Designing a minibinder against a DUF5071 domain-containing protein from Acinetobacter

The target is a DUF5071 domain-containing protein from Acinetobacter, and the sequence shown may be one domain of it. The site poses a mixed chemical problem. A greasy, aromatic patch on the target's helices sits beside several acidic residues, and a nearby loop adds a lysine, a glycine, an isoleucine and a tyrosine. A binder has to cover the grease and answer the negative charge at once, largely from one helix. Structures and binding effects here are all computed, none measured, and any of them could be wrong.

Target sequence: MNIEIKQQLNEHVLDIYHLIEIADLLRKNPLEFKSLIDPNGGKQWENIAMMLPYLPLEMIEENIDHLLEGFMDLNWLGSRVLYAYLPQLDIRILKPALNRVIHHAIALGDGEWVFFINSFLENESLGLANSYREEIELSQNYLVTKGIYE

Starting binder sequence: SGKNMTPKERKAARKRVKYLKGLVKVNKEKLKKAIEKVKSMEENGEGSPEEIAAHKAKVEEKKINLAINKQQLKEAKAELA

In silico complex, binder last:
Amino acid sequence: MNIEIKQQLNEHVLDIYHLIEIADLLRKNPLEFKSLIDPNGGKQWENIAMMLPYLPLEMIEENIDHLLEGFMDLNWLGSRVLYAYLPQLDIRILKPALNRVIHHAIALGDGEWVFFINSFLENESLGLANSYREEIELSQNYLVTKGIYE
Amino acid sequence: SGKNMTPKERKAARKRVKYLKGLVKVNKEKLKKAIEKVKSMEENGEGSPEEIAAHKAKVEEKKINLAINKQQLKEAKAELA
């Protein structure tokens, strides 16, 4: 099951009925969801983002660190779904996860990843900035160091 | 038009310029990496002719996207002037 689903998610952007069917299978086999999250998979990320609203919140929260790796590149079709979905998560889970991911990206020297995380946090339509001031400050200080911000 | 902005509108416009400057820098680096990937494939004989052509098409797409981002930045700066 996992190899065939992973292959399907990588080969095509799937229609919503197919994604709902996959989401239903993952409810029955939740450990397989973790193996489907690949930060380097372009089409896979679009399919996973579109599937998120059909997955149990507990499954999302258990895999939050891997899902945040999708911020490495937000120039993809499903980024709006990810932007709309993540703020619905419990802040007691999302805030520590963002802190961990920002530190991880900094440790890797990945300024592009930090840039996209910061862009998410500062998006005024999402209303996150006041709740995530520390994460914004951390990311912006690093972006200045990298020369991405002045 | 920029001299007629409210303080809130001017703050939002400055944030947009800051974001677009960062986006241009990030996308320049992504384009550079894509160009180096094609060059590496050609130098090392990696990939079929079709695979190399696909990577070259991605390079051209990134060039177009970067040009769009640069124009967006130019326009955003003009709104502040």
């Amino acid at each position: 099951m996992n190899i065939e689903i992973k292959q399907q998610l990588n080969e095509h952007v799937l229609d919503i009925y197919h994604l709902i069917e996959i989401a239903d299978l993952l409810r029955k086999n939740p450990l397989e969801f973790k193996s489907l999250i690949d930060p380097n998979g372009g089409k896979q990320w679009e399919n996973i983002a579109m599937m998120l609203p059909y997955l149990p919140l507990e499954m999302i929260e258990e895999n939050i660190d891997h899902l945040l790796e999708g911020f490495m590149d937000l120039n993809w079709l499903g980024s709006r779904v990810l932007y709309a979905y993540l703020p619905q998560l419990d802040i007691r889970i999302l805030k520590p996860a963002l802190n961990r991911v920002i530190h991880h990206a900094i440790a890797l020297g990945d300024g592009e990843w930090v840039f996209f995380i910061n862009s998410f946090l500062e998006n005024e339509s999402l209303g996150l900035a006041n709740s995530y001031r520390e994460e914004i400050e951390l990311s912006q200080n690093y972006l200045v160091t990298k020369g991405i911000y002045e | 038009s920029g001299k007629n902005m409210t303080p809130k509108e001017r703050k939002a416009a400055r944030k947009r310029v800051k974001y677009l400057k960062g986006l241009v820098k990030v996308n320049k680096e992504k384009l550079k990496k894509a160009i180096e990937k094609v060059k590496s494939m050609e130098e090392n004989g990696e990939g079929s002719p079709e695979e190399i052509a696909a990577h070259k098409a991605k390079v051209e797409e990134k060039k177009i996207n970067l040009a769009i981002n640069k124009q967006q930045l130019k326009e955003a700066k003009a709104e502040l002037a």

The binder is an 81-residue minibinder, and every position changed below lies on its first helix, except Lys62 on the second. In the starting model, the binder's Tyr19, Leu23 and Val26 cover the target's Phe115, with Leu23 and Val26 also reaching Phe116. Binder lysines handle the charge: Lys15 pairs with the target's Glu124, Lys30 with Asp73 and Lys33 with Glu112. Lys25 lies along the loop at Gly147 and Ile148. "The template" means the best design so far, and each trial starts from it.

1. This trial makes two mutations, Asn27 to Arg and Glu29 to Gln. Asn27 has no steady contact with the target, while Glu29 sits near the target's Glu112, negative beside negative. If we introduce both, what we will see is tighter binding, according to the prediction, and the double mutant becomes the template. Arg27 now forms a salt bridge with Glu112, and Gln29 comes only lightly near Lys146 and Ile148. The likely reason is better charge matching around Glu112, though the trial cannot say which mutation matters more.

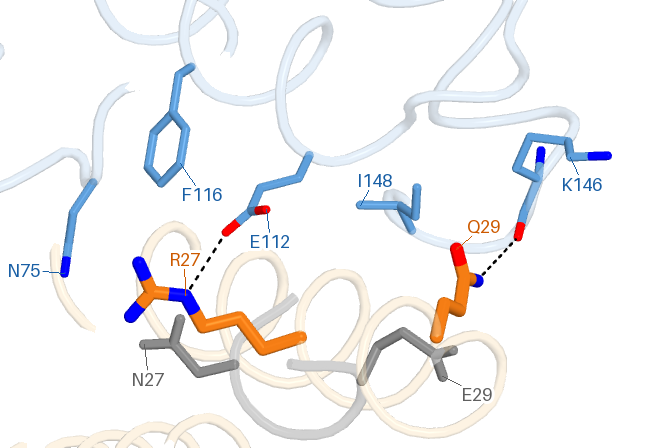
Asn27 to Arg and Glu29 to Gln, with old side chains in gray, new ones in orange and the target's Asn75, Glu112, Phe116, Lys146 and Ile148 in blue. Here and below, any dashes link polar atoms that lie close in one sampled model; some don't hold up in repeat predictions, and the text doesn't count them.

2. The mutation is Gly22 to Phe. Gly22 has no side chain and only grazes the target's Phe115 and Ile148. The Phe22 variant is predicted to engage the target far less strongly than the template does, so the template stays. The model offers no reliable placement for the new ring, so there are no contacts to explain the drop. One inference is that a bulky, rigid ring is hard to fit where there was no side chain before.

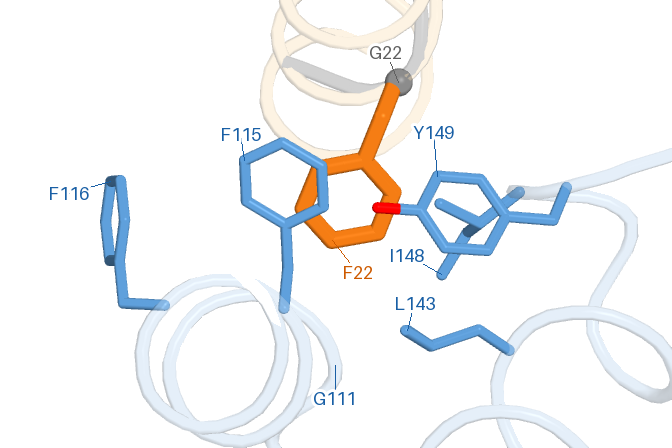
Gly22 to Phe, laid onto the earlier design's pose, near the target's Gly111, Phe115, Phe116, Leu143, Ile148 and Tyr149.

3. The mutation is Val26 to Leu. Val26 packs against the target's Glu112, Phe115 and Ile148. Here's what Leu26 does to this binder: it lowers the predicted affinity, and the template is kept. Leu26 still covers Glu112 and Phe115 but loses Ile148. Around it, Lys25 gives up its hydrogen bond to the backbone of Gly147, and Lys30 its salt bridge with Asp110. Both side chains are greasy, so the likely issue is size: the larger one seems to fit this spot less well.

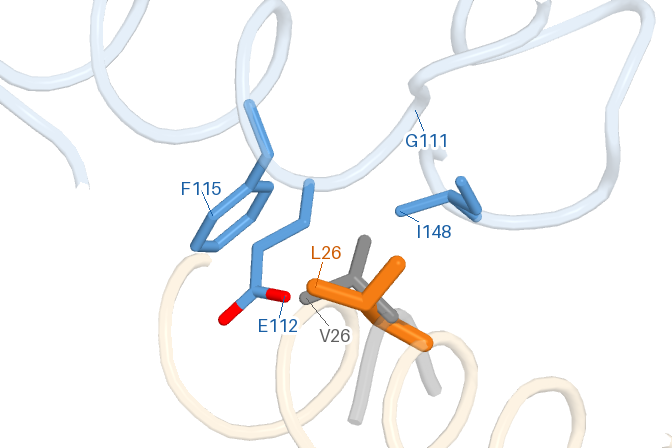
Val26 to Leu beside the target's Gly111, Glu112, Phe115 and Ile148.

4. Two mutations come together, Val26 to Tyr and Arg27 to Tyr. Val26 covers Glu112, Phe115 and Ile148 on the target, and Arg27 holds Glu112 through a salt bridge. Under this pair, predicted affinity for the target goes down sharply, and the template stands. The model does not settle on a trustworthy pose, so new contacts cannot be read. The pair does remove a positive charge facing an acidic residue, which may contribute, but the two effects cannot be separated.

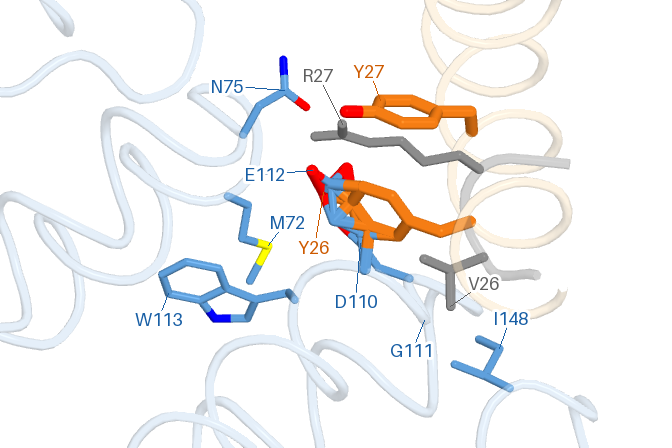
Val26 to Tyr and Arg27 to Tyr near the target's Met72, Asn75, Asp110, Gly111, Glu112, Trp113 and Ile148.

5. The mutation is Tyr19 to Met. Tyr19 lies against the target's Phe115 and Ser119. Scoring of Met19 against the target places it far below the template, as a computed result, and the template is unchanged. Again no dependable pose emerges, so the contacts give no account of the loss. A fair inference is that the aromatic ring suits its aromatic neighbor, Phe115, and that a flexible, greasy chain is a poor substitute.

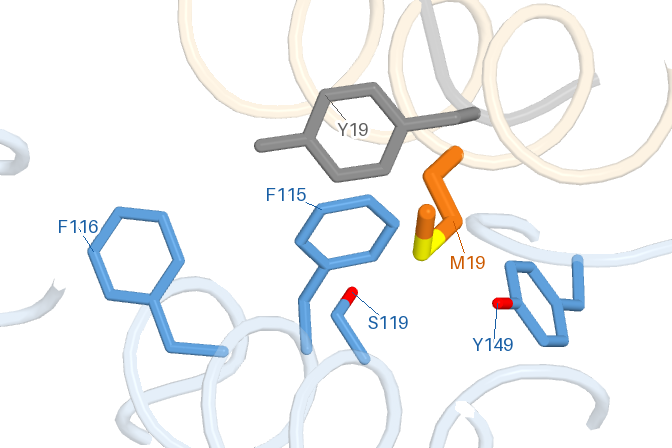
Tyr19 to Met near the target's Phe115, Phe116, Ser119 and Tyr149.

6. The mutation is Lys30 to Met. Lys30 forms salt bridges with the target's Asp110 and Glu112 and also packs against Glu112. With Met30, the predicted hold of the binder on the target tightens, and this variant becomes the template. Met30 keeps the packing on Glu112 without the charge. Lys62, on the binder's second helix, now bridges to Glu112, while Lys25 loses its hydrogen bond to the Gly147 backbone. Perhaps Glu112 is already well supplied with positive partners, leaving room for a greasy contact here.

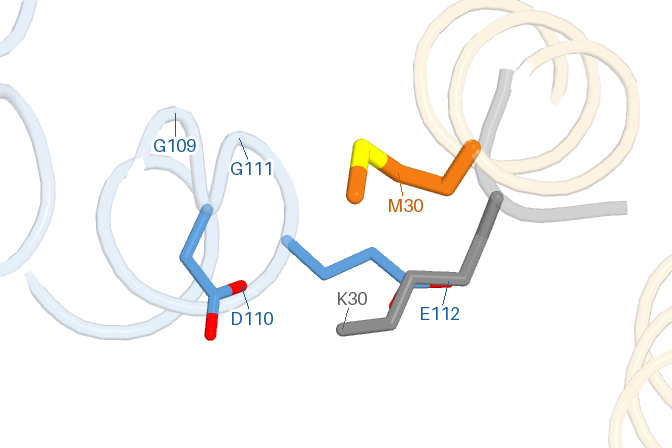
Lys30 to Met beside the target's Gly109, Asp110, Gly111 and Glu112.

7. The mutation is Lys25 to Phe. In the current template, Lys25 packs against the target's Ile148. If we introduce Phe25, what we will see is much looser binding, by prediction, so the template remains. Phe25 does touch Gly147 and Ile148, but the binder shifts: Arg27 loses its salt bridge with Glu112 and Tyr19 its contact with Ser119. Lys33 picks up Glu112 instead. The local contact looks sound, so the cost probably lies in the shift that comes with a large ring.

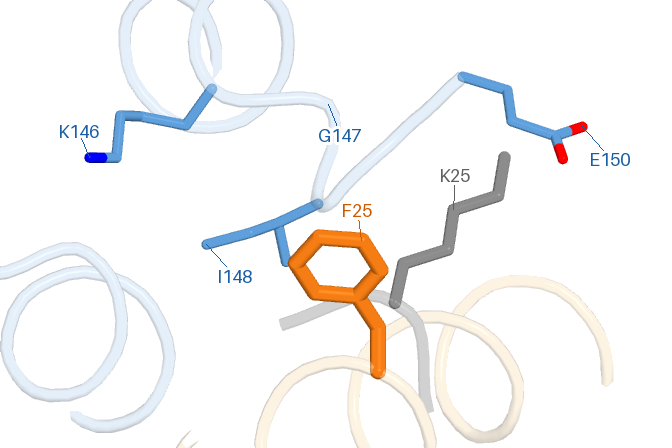
Lys25 to Phe beside the target's Lys146, Gly147, Ile148 and Glu150.

8. Two mutations are made, Leu23 to Phe and Arg27 to Tyr. Leu23 covers the target's Phe115 and Phe116, while Arg27 hydrogen-bonds to Asn75 and bridges to Glu112. The double variant is predicted to engage the target far less strongly than the template, which is retained. Phe23 keeps both phenylalanines and adds Leu74. Tyr27 hydrogen-bonds to Asp73 and Asn75 and packs on Asn75 and Phe116, but has no charge to offer Glu112. The pose moves and Tyr19 leaves Phe115. Losing the charge pair is a plausible cause, though the trial does not isolate it.

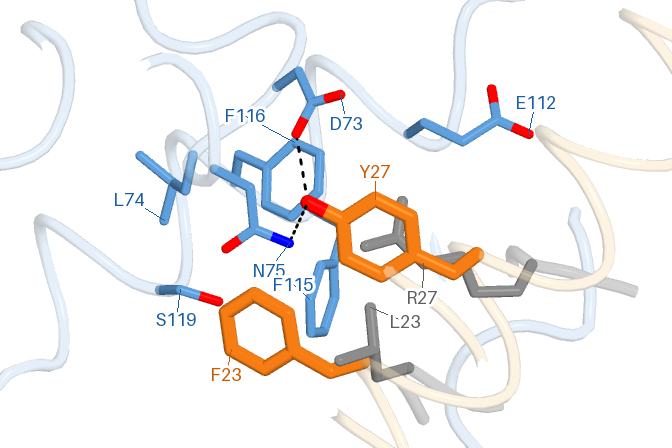
Leu23 to Phe and Arg27 to Tyr near the target's Asp73, Leu74, Asn75, Glu112, Phe115, Phe116 and Ser119.

9. The mutations are Gln29 to Asn and Met30 to Phe. Gln29 hydrogen-bonds to the backbone of the target's Lys146 and packs on Ile148; Met30 lies against Glu112. Here's what the pair does to this binder: it lowers predicted affinity by a large margin, and the template holds. Asn29 makes only slight contact with Lys146, while Phe30 covers Gly111 and Glu112. Asparagine is shorter than glutamine, which may explain the lost reach, but the share owed to Phe30 is unknown.

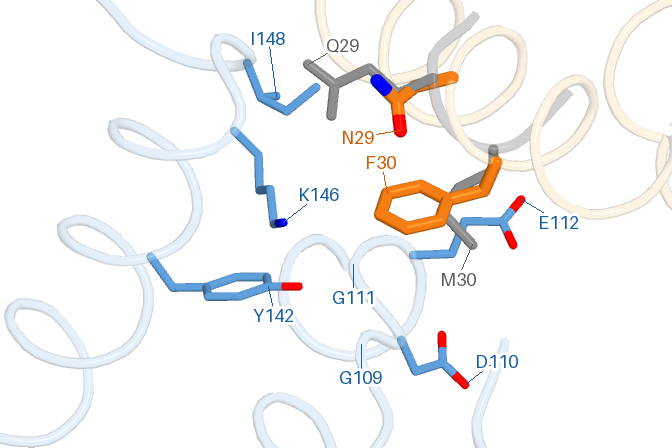
Gln29 to Asn and Met30 to Phe near the target's Gly109, Asp110, Gly111, Glu112, Tyr142, Lys146 and Ile148.

10. The mutation is Leu23 to Ser. Leu23 packs on the target's Phe115 and Phe116. Under Ser23, predicted affinity for the target goes down steeply, and the template is kept. Ser23 still meets Phe115 but not Phe116. Arg27 moves onto Phe116 and Lys25 regains the Gly147 backbone, evidently without making up the difference. A small, polar side chain likely covers too little of this aromatic surface.

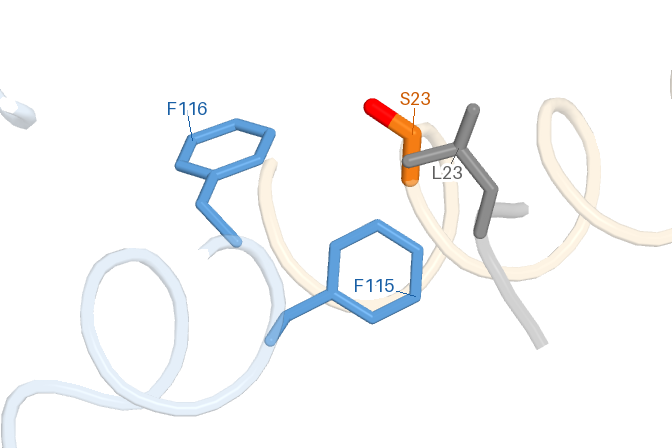
Leu23 to Ser facing the target's Phe115 and Phe116.

11. The mutation is Leu23 to Pro, at the same contact with Phe115 and Phe116. Scoring of Pro23 against the target places it below the template, on computed evidence, so the template stays. Pro23 keeps Phe116 only. The pose shifts, and Lys15 loses its salt bridge with Glu124 while Tyr19 loses Phe115 and Ser119. Proline fits poorly in the middle of a helix, which may be why contacts well away from position 23 suffer.

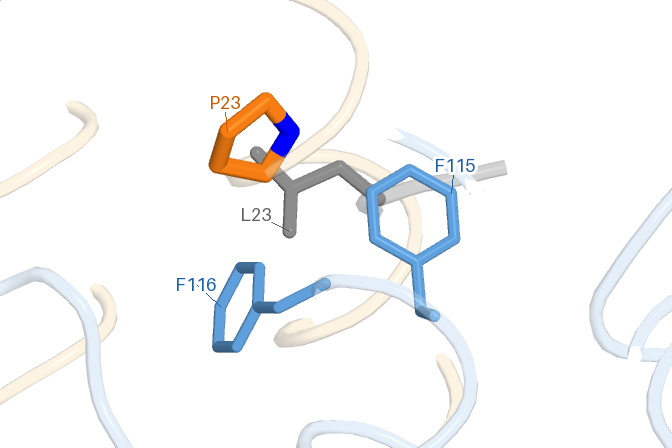
Leu23 to Pro facing the target's Phe115 and Phe116.

12. Two mutations are paired, Leu23 to Met and, on the second helix, Lys62 to Leu. Leu23 covers Phe115 and Phe116, and Lys62 bridges to the target's Glu112. With both in place, the predicted hold of the binder on the target loosens, and the template is unchanged. Met23 keeps both phenylalanines, whereas Leu62 finds no steady contact. Arg27 also loses Glu112. The lost charge pairing is the more visible change, but the trial cannot clear Met23.

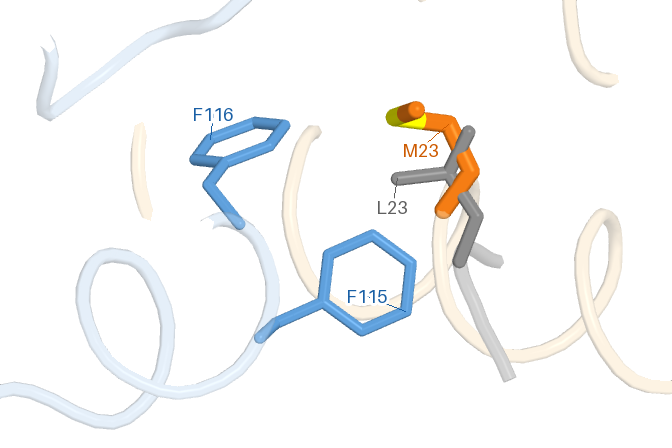
Leu23 to Met, from the trial that also carries Lys62 to Leu, facing the target's Phe115 and Phe116.

13. The mutation is Arg27 to Lys. Arg27 hydrogen-bonds to the target's Asn75 and bridges to Glu112. If we introduce Lys27, what we will see is looser binding, the model predicts, and the template stands. Lys27 merely skims Phe116, and both polar contacts go. Gln29 also loses the Lys146 backbone as the pose shifts. The charge is the same, so the inference is that arginine's larger, multiply bonding head group serves better here.

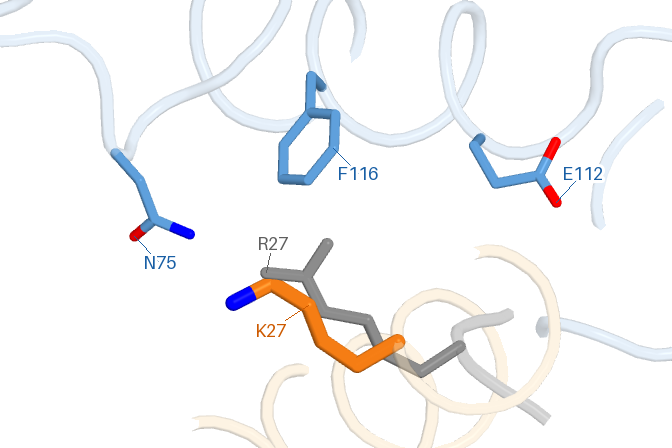
Arg27 to Lys near the target's Asn75, Glu112 and Phe116.

14. The mutations are Lys15 to His and Met30 to Arg. Lys15 pairs with the target's Glu124, and Met30 packs on Glu112. This variant is predicted to engage the target far less strongly than the template does, so the template carries on. His15 has no steady contact. Arg30 is busy, with salt bridges to Asp110 and Glu112 and a hydrogen bond to the backbone of Met72, yet Lys62 loses Glu112 and Gln29 loses Lys146 and Ile148. Losing the Glu124 pair may hurt, but the effects are mixed.

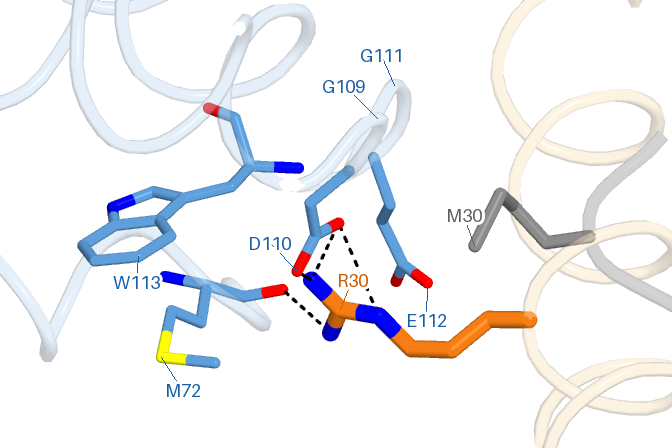
Met30 to Arg, from the trial that also carries Lys15 to His, near the target's Met72, Gly109, Asp110, Gly111, Glu112 and Trp113.

15. The mutation is Leu23 to Tyr, again where Leu23 covers Phe115 and Phe116. Here's what Tyr23 does to this binder: it lowers predicted affinity, and the template is kept. Tyr23 packs on Leu74 and Phe115 and hydrogen-bonds to the backbone of Leu74, but it leaves Phe116. Arg27 gains a salt bridge with Asp73. The new contacts seem not to repay the lost greasy cover on Phe116.

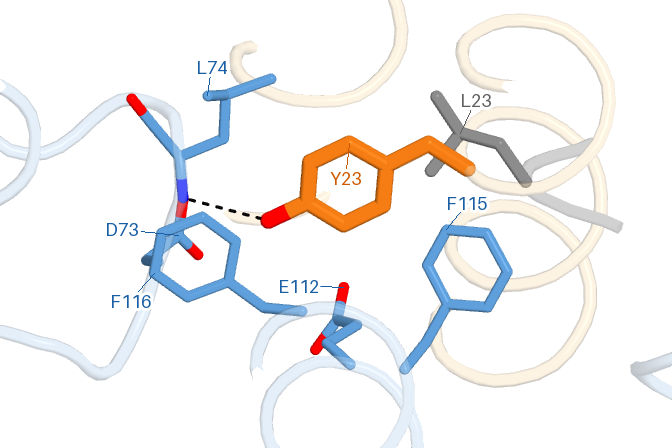
Leu23 to Tyr near the target's Asp73, Leu74, Glu112, Phe115 and Phe116.

16. The mutation is Gln29 to Thr. Gln29 hydrogen-bonds to the Lys146 backbone and packs on Ile148. Under Thr29, predicted affinity for the target holds steady, about level with the template, which is not replaced. Thr29 keeps Ile148 and drops the hydrogen bond, while Arg27 gains a salt bridge with Asp73. That gain may offset the loss.

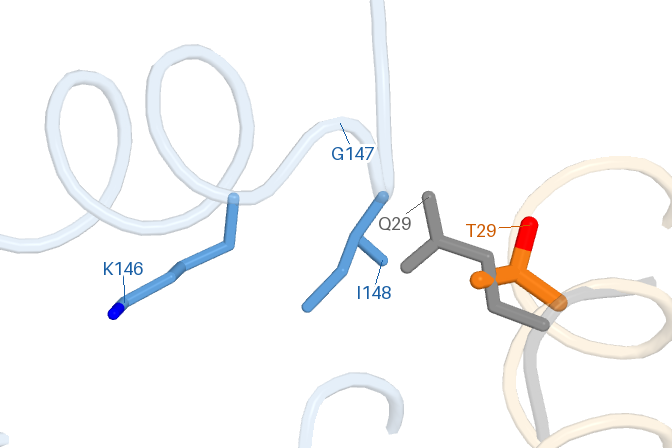
Gln29 to Thr beside the target's Lys146, Gly147 and Ile148.

17. The mutation is Leu23 to Arg, at the contact with Phe115 and Phe116. Scoring of Arg23 against the target places it far below the template, by computation, and the template remains. No reliable pose is available, so contacts cannot explain it. The simplest inference is that a charged side chain is a poor replacement for a greasy one against two phenylalanines.

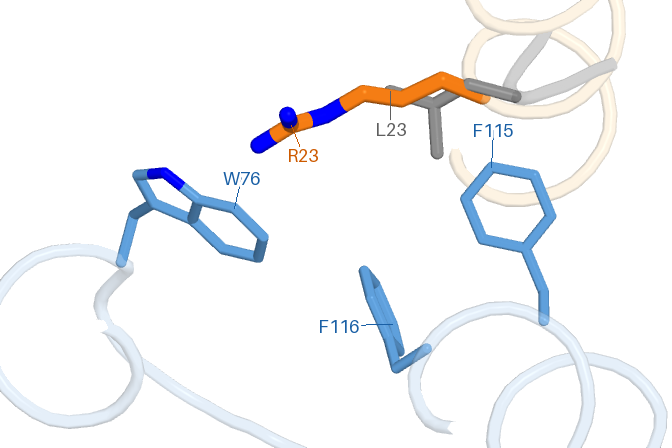
Leu23 to Arg near the target's Trp76, Phe115 and Phe116.

18. The mutation is Gly22 to Arg. Gly22 only brushes the target's Phe115, Ile148 and Tyr149. With Arg22, the predicted hold of the binder on the target tightens greatly, and this variant becomes the template. Arg22 packs on all three residues. Lys25 regains the Gly147 backbone, and Arg27 adds Asp73 and Phe116, though Gln29 lets go of Ile148. A long, flexible side chain can probably cover surface that glycine leaves bare.

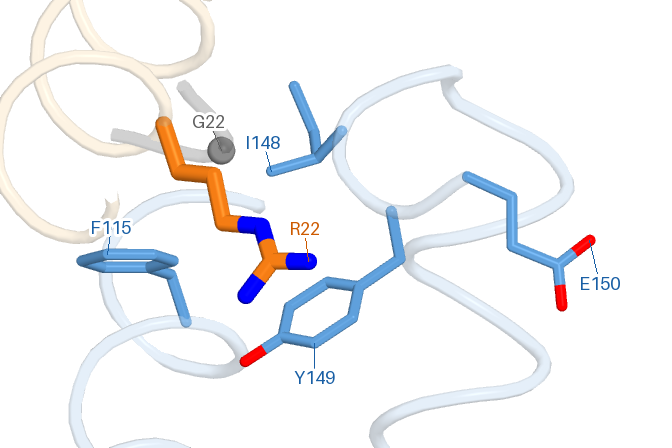
Gly22 to Arg near the target's Phe115, Ile148, Tyr149 and Glu150.

The last template is the overall best, predicted to bind far better than the starting design. It carries Arg22, Arg27, Gln29 and Met30.

Final binder sequence: SGKNMTPKERKAARKRVKYLKRLVKVRKQMLKKAIEKVKSMEENGEGSPEEIAAHKAKVEEKKINLAINKQQLKEAKAELA

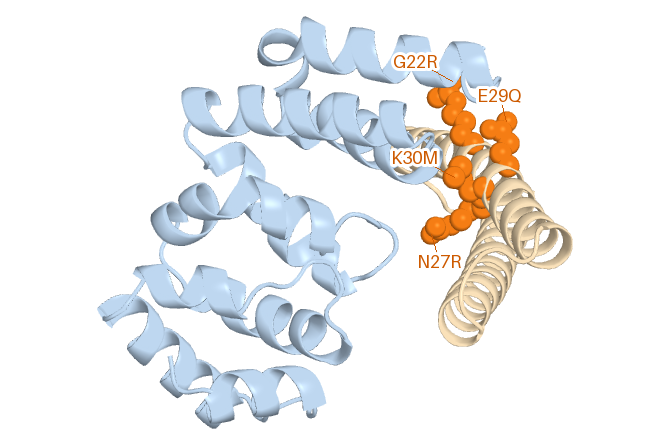
The whole final complex, with the target in pale blue, the binder in pale orange and the side chains that differ from the start as orange spheres.

What this target wants, as far as the predictions go, is a greasy center with positive charge around it. Position 23 is the clearest case. Leucine, covering Phe115 and Phe116, outranks every replacement tried, whether small, polar, charged, aromatic or proline, although phenylalanine and methionine were tested only alongside other mutations. Next to it, the predictions favor tyrosine over methionine at 19 and valine over leucine at 26.

At 27, arginine is favored: lysine ranks lower, and tyrosine fares badly in both pairs that include it. At 22, a long arginine is strongly favored over glycine, while phenylalanine is strongly disfavored, so size alone is not the rule. Lysine at 25 is preferred to phenylalanine beside the Gly147 loop. Position 29 accepts glutamine or threonine about equally. Methionine at 30 beats lysine, a reminder that not every position near an acid needs a charge.

Lys15 and Lys62 pair with Glu124 and Glu112 and look worth keeping, but each was changed only in company, so that advice is tentative. The main things to avoid are polar or charged side chains against the two phenylalanines, proline within the helix, and mutations that cost Arg27 its acidic partners.